# Minibinder substitutions against a winged helix-turn-helix protein

The binder covers a long, largely hydrophobic helical face and a small adjoining patch of its target, a winged helix-turn-helix domain-containing protein from Streptosporangiales. It is an 88-residue minibinder that meets this surface with two helices. All structures and outcomes here are computed, and none has been confirmed by experiment.

Target sequence: MVQNTGRPGYLQIADELRGQIRSGALPPGQALPSIAQLCQRYEVSASVVKSAISVLRTEGFVIGQQGKGVFVRDPAEVDAQPRGRSEPAEDTNEQILKQISQIRETLGDLGNRLADLESAVFQEPKRSHGRGD

Starting binder: SHLSPGERARMRRQRRQLERLYAEYQALHREFLALRAFHEEAKPEFAANGLATPKRRAVEADIDRMFDEMAEEFDAMDRVHEKLFAAQ

In silico complex, binder last:
Amino acid sequence: MVQNTGRPGYLQIADELRGQIRSGALPPGQALPSIAQLCQRYEVSASVVKSAISVLRTEGFVIGQQGKGVFVRDPAEVDAQPRGRSEPAEDTNEQILKQISQIRETLGDLGNRLADLESAVFQEPKRSHGRGD
Amino acid sequence: SHLSPGERARMRRQRRQLERLYAEYQALHREFLALRAFHEEAKPEFAANGLATPKRRAVEADIDRMFDEMAEEFDAMDRVHEKLFAAQ
Repeated sequence: MVQNTGRPGYLQIADELRGQIRSGALPPGQALPSIAQLCQRYEVSASVVKSAISVLRTEGFVIGQQGKGVFVRDPAEVDAQPRGRSEPAEDTNEQILKQISQIRETLGDLGNRLADLESAVFQEPKRSHGRGD
Repeated sequence: SHLSPGERARMRRQRRQLERLYAEYQALHREFLALRAFHEEAKPEFAANGLATPKRRAVEADIDRMFDEMAEEFDAMDRVHEKLFAAQ
């Protein structure tokens, strides 16, 4: 259960899972519980769970395997892989920019649909498309 | 109301369109809040790695603009709602 500590819930979940990985309760090579199991366990949305897993992936604790889930990384593989100080932060920043672009595109599409509806209801010229340059 | 059957049918379609838009904006708003929270928690990593303060500021500005835009879109939907449901 995520506690109301003023921190975002996904960070609390990431902290708990990180602790389990460090303690060995989730050993290397083991799959994390599924998104659905984590949602049920922590009583949060899939979006919150995915954000928590993204933190762990950025920190190098887990790796996704398409179609199989998310797995705890082998410490030997982590040690053998160089980690440039700028690469992890740059990957995170590019992930954020990509997500912003996707949300912006959807927001623009919805804004166009709303503008069409607004025009039809008020019989006025179509307004600007949600600033979706 | 003195609305014709055709006008009532059009208003019913418009009310359904608005309901779908509300639902889609609410879902997008939830995704945006998750992204905003993720970005706030990533800020110390950006600073620690010396990555571009101007690039970080641009991301923050985009996030703020999207928040303001979503608030405006909800306000617009509220105005449409008033028009469609005040026709009695």

Each trial alters the current lead, initially the starting binder, and is compared with it.

## 1. K55→S and E72→T

In a word, the prediction for K55→S with E72→T is neutral. Neither original residue, both on helix 2, holds a steady target contact. Afterwards, binder S55 only grazes target N93 in a shifted pose, and T72 stays uninvolved. The starting binder remains the current lead.

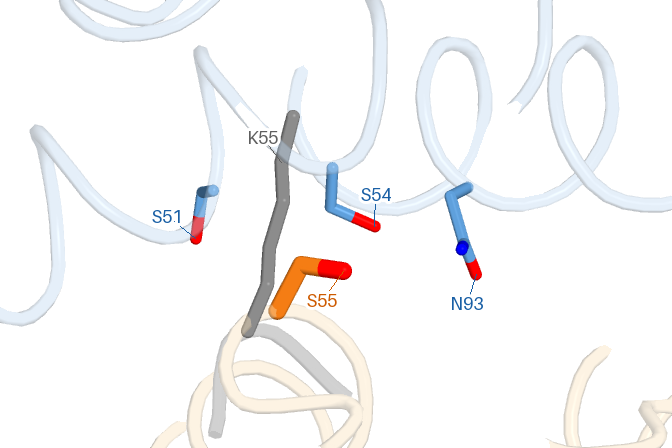
K55→S near target S51, S54 and N93, with the old side chain gray, the new one orange and target residues blue. Only one of the repeated predictions is pictured each time, with dashes for its possible hydrogen bonds; the text goes by what most predictions agree on, which may be fewer bonds.

## 2. E41→A

Modelling estimates that E41→A leaves binding about the same. The helix 1 glutamate rests against target P8, and alanine gives this up as the pose shifts. That contact appears dispensable, but the substitution is not kept.

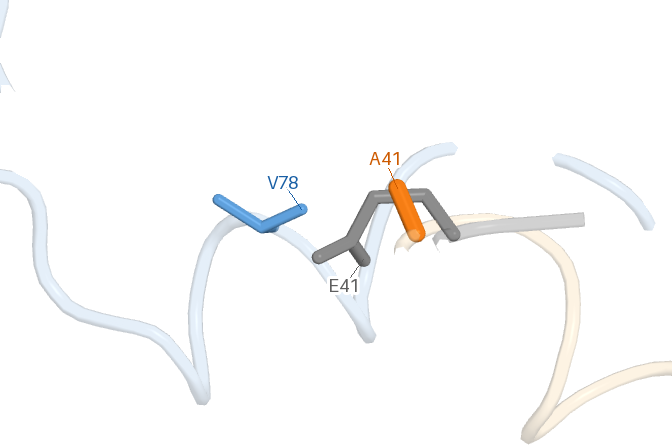
E41→A, shown with target V78.

## 3. Y25→G and L28→Y

Together, Y25→G and L28→Y compromise predicted affinity. On helix 1, Y25 lies against target L107, L110 and L114 and hydrogen-bonds to the target backbone, whereas glycine scarcely reaches L110. Tyrosine at binder position 28 trades target I103 and L107 for L110. Lost hydrophobic packing is a plausible cause, though the two effects cannot be separated. Both substitutions are dropped.

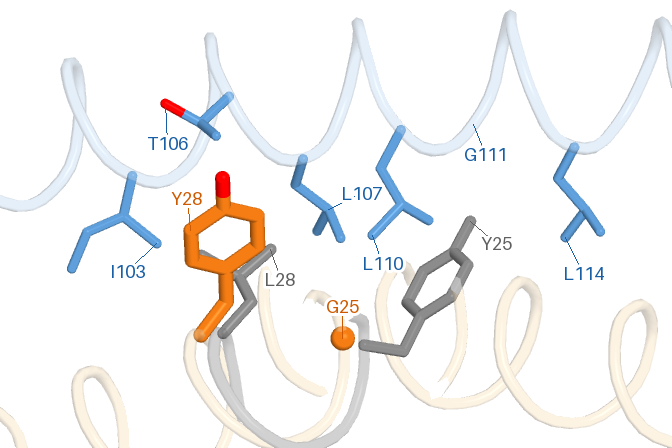
Y25→G and L28→Y with target I103, T106, L107, L110, G111 and L114.

## 4. R56→V and M77→Q

In predicted binding, the R56→V and M77→Q variant is improved. On helix 2, V56 meets target A89, where arginine had no lasting contact. Q77 replaces methionine's packing against target L114 with light touches on L107, G111 and L114.

The pose shifts, bringing binder V59 against target N93 and binder I63 against target N93 and I96, while binder Y25 leaves target L110. Closer seating of helix 2 may explain the gain, but neither substitution can be credited alone. This variant becomes the current lead.

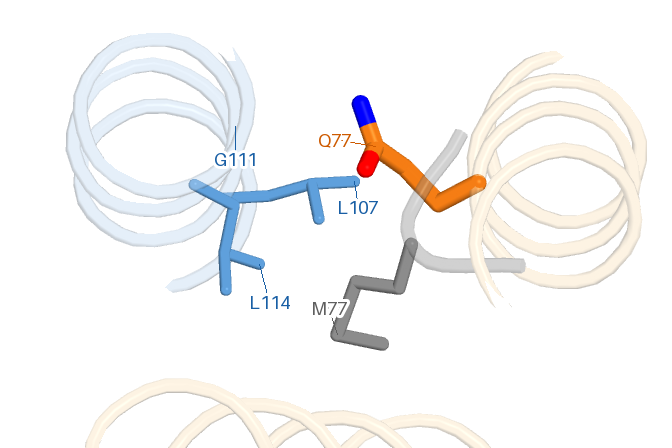
M77→Q beside target L107, G111 and L114.

## 5. F38→Y

The predicted verdict on F38→Y is much worse. The helix 1 phenylalanine sits against target T92 and I96, and the variant cannot be placed reliably. Tyrosine adds only a hydroxyl, suggesting that the site lacks room or a partner for it. F38 stays.

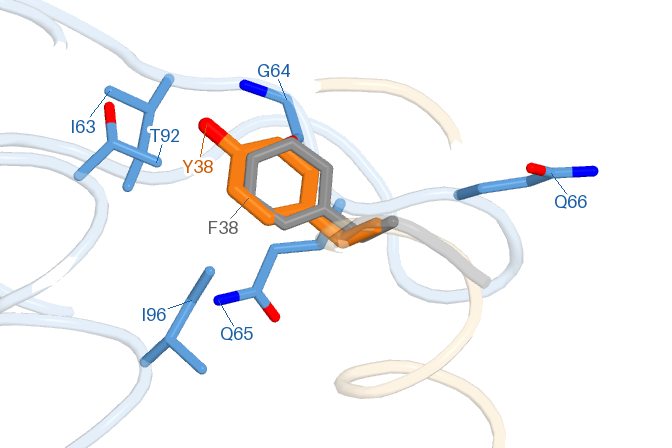
F38→Y overlaid on the earlier pose, with target residues including Q65, Q66, T92 and I96.

## 6. L28→Y and Q77→M

Modelling indicates that L28→Y with Q77→M greatly diminishes binding. Binder Y28 again exchanges target I103 and L107 for L110, while the restored methionine regains target L114. In the shifted pose, binder V56 and I63 lose the contacts gained in trial 4. Both variants carrying Y28 fare poorly, hinting that leucine fits better, although neither isolates it. The pair is discarded.

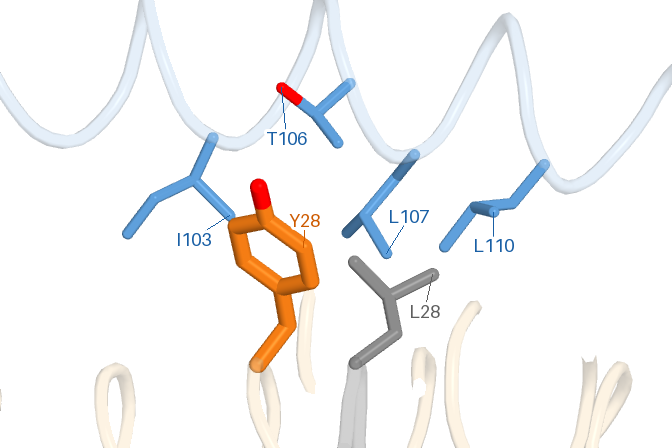
L28→Y among target I103, T106, L107 and L110.

## 7. F32→Y

The F32→Y substitution boosts predicted affinity. On helix 1, phenylalanine only brushes target I103, whereas tyrosine packs against it. No new hydrogen bond appears, so the benefit may come from a better fit between the ring and the branched hydrophobic side chain. Y32 joins V56 and Q77 in the current lead.

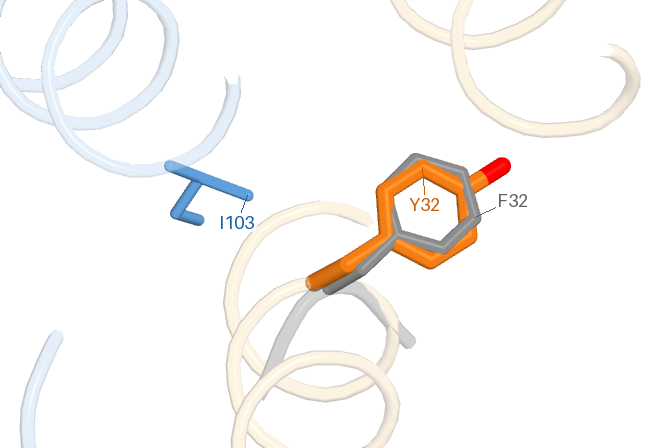
F32→Y beside target I103.

## 8. H39→F

As for binding, the H39→F variant is predicted to be severely impaired. The helix 1 histidine contacts target I96, and with phenylalanine no dependable pose emerges. Despite that hydrophobic neighbour, the position may need histidine's smaller size or its polarity. H39 is retained.

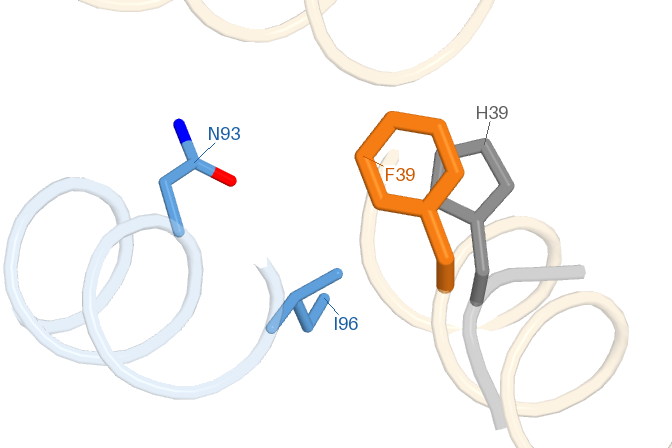
H39→F near target N93 and I96.

## 9. Q77→V

The computed effect of Q77→V is best summed up as neutral. In the current lead, Q77 lies against target L107 and hydrogen-bonds to its backbone. Valine preserves the packing without the bond, suggesting that the bond adds little. The current lead keeps Q77.

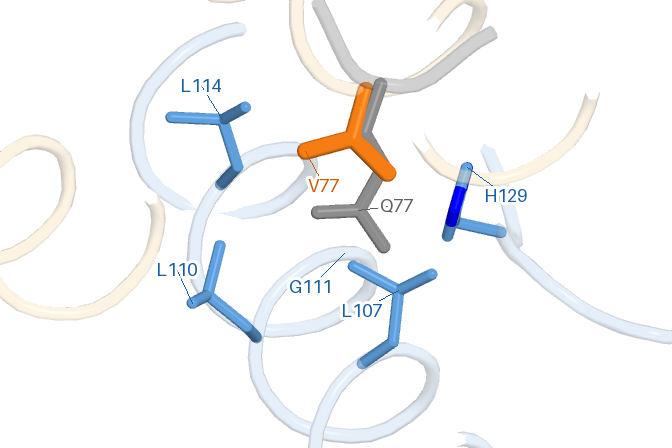
Q77→V with target L107, L110, G111, L114 and H129.

## 10. L21→Y

L21→Y is estimated to weaken binding sharply. The helix 1 leucine nestles against target R113 and L114, but the variant has no trustworthy placement. A larger, rigid ring with a polar tip may not fit between the helices. L21 stays.

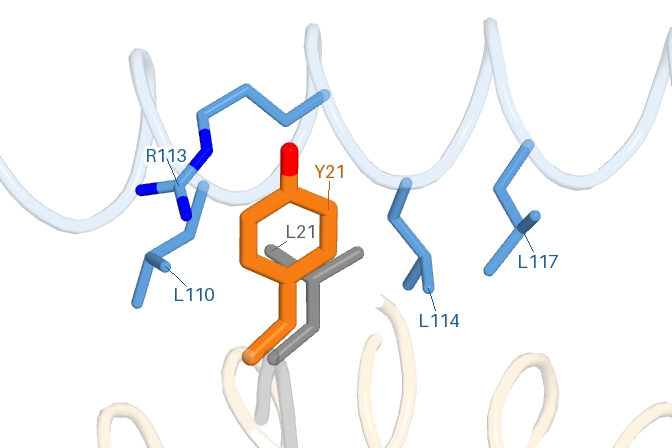
L21→Y overlaid on the earlier pose, with target L110, R113, L114 and L117.

## 11. F46→N and K83→A

Combining F46→N and K83→A severely compromises expected affinity. On helix 1, F46 bridges target Y10, P88, A89 and T92. On helix 2, K83 forms a salt bridge with target E118 and leans on target F122. Neither replacement holds a contact, and the binder adopts a different pose. Either loss could be responsible, and neither substitution is kept.

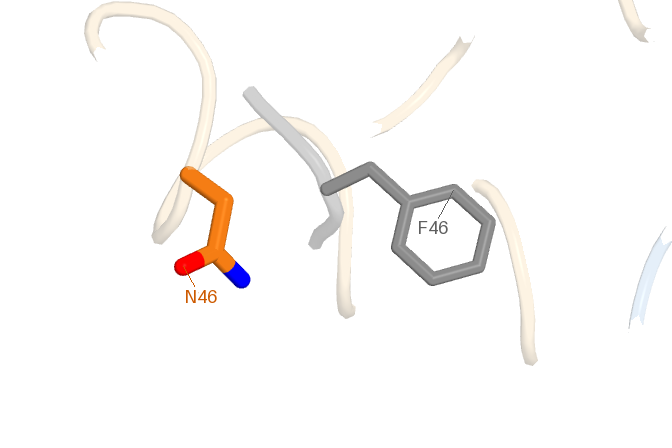
F46→N, with no target residue close enough to draw.

## 12. F46→H

In modelled binding, the F46→H variant is greatly impaired. Histidine keeps none of phenylalanine's contacts, and the pose again differs. Because binder K83 is intact, changing position 46 alone suffices for a large predicted loss. The site seems to need a hydrophobic group, which neither histidine nor asparagine supplies. F46 is retained.

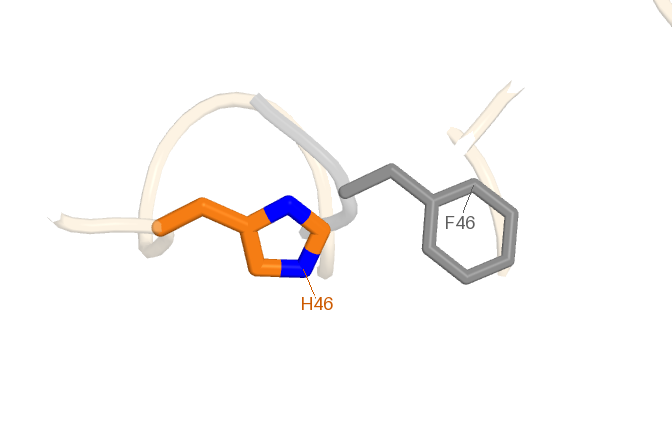
F46→H, with no target residue near enough to show.

## 13. F38→S

In short, F38→S is predicted to be far worse. In the current lead, F38 reaches target Y10, S47, V48 and S51 as well as T92 and I96. Serine holds none of these, and the pose shifts. Taken with F38→Y, this suggests a snug site suited to a large side chain without a polar tip. F38 stays.

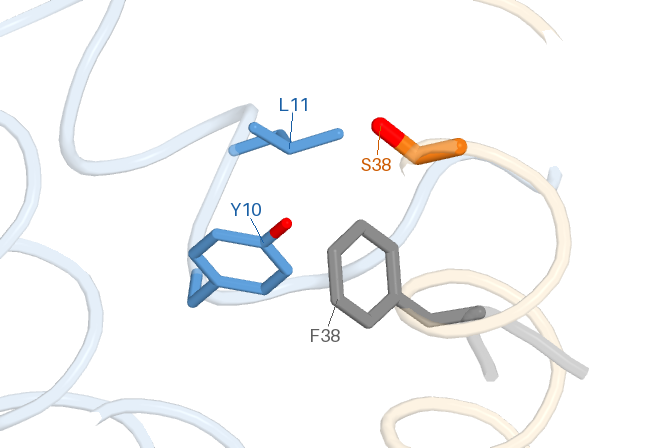
F38→S with target Y10 and L11.

## 14. Q17→R

Modelling estimates that Q17→R strongly diminishes binding. Both side chains contact target L117 from helix 1, so local packing does not explain the result. The pose shifts, however, separating binder L35 from target I96 and binder F38 from target S47 and V48. New contacts with target A89 and L97 apparently fail to compensate, and Q17 is kept.

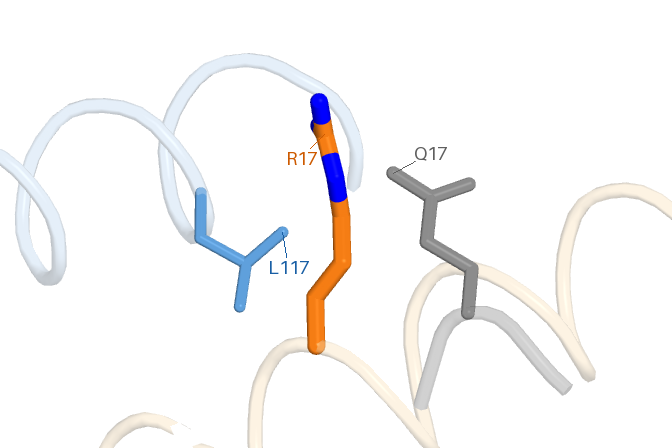
Q17→R beside target L117.

## 15. L18→V

The L18→V substitution largely spares predicted affinity. The smaller helix 1 side chain still reaches target L117. Changes elsewhere may offset one another: binder M70 gains target L107, for example, while binder Y32 loses target I103. The current lead is unchanged.

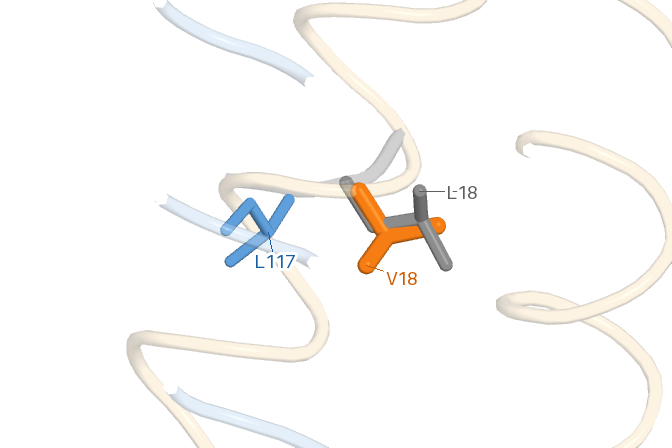
L18→V beside target L117.

## 16. E24→N

In computed binding, the E24→N variant is heavily impaired. The helix 1 glutamate rests on target L110 and forms a salt bridge with target R113. The shorter, neutral asparagine instead meets target L117 in a different pose, suggesting that the charge pair helps align the helices. E24 is retained.

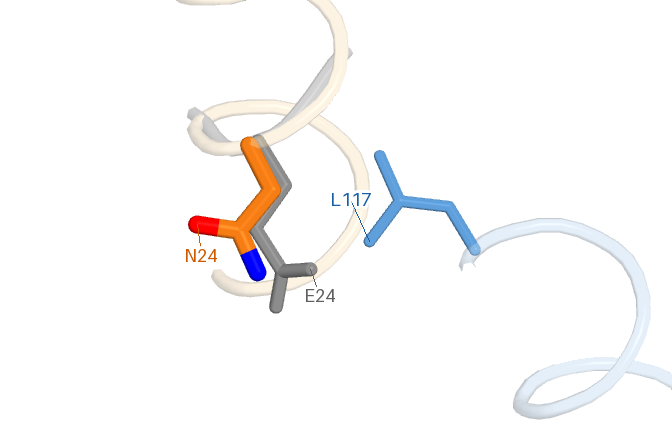
E24→N with target L117.

## The best design and what the target favors

The best design is the trial 7 variant, carrying F32→Y, R56→V and M77→Q. Its predicted binding is far better than that of the starting binder, and its interface is modelled with confidence.

Final binder: SHLSPGERARMRRQRRQLERLYAEYQALHREYLALRAFHEEAKPEFAANGLATPKVRAVEADIDRMFDEMAEEFDAQDRVHEKLFAAQ

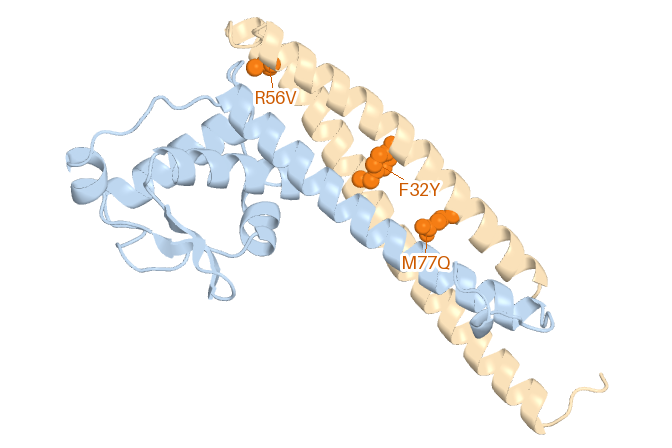
The final complex, with the target pale blue, the binder pale orange and side chains that differ from the start as orange spheres.

The predictions favor continuous hydrophobic cover along the target helix, from I96 through I103, L107 and L114 to F122. On binder helix 1, they favor phenylalanines at 38 and 46, each linking that target helix to target Y10. They also prefer leucine at binder position 21 and probably 28, tyrosine at 32, histidine at 39, glutamine at 17, and glutamate at 24 opposite target R113. On helix 2, V56 and Q77 are favored as a pair, although valine serves about equally well at 77.

The modelled interface tolerates smaller side chains at binder positions 18, 41, 55 and 72. The predictions argue against polar replacements at 38 or 46, larger rings at 21 or 39, arginine at 17, and loss of the acidic side chain at 24.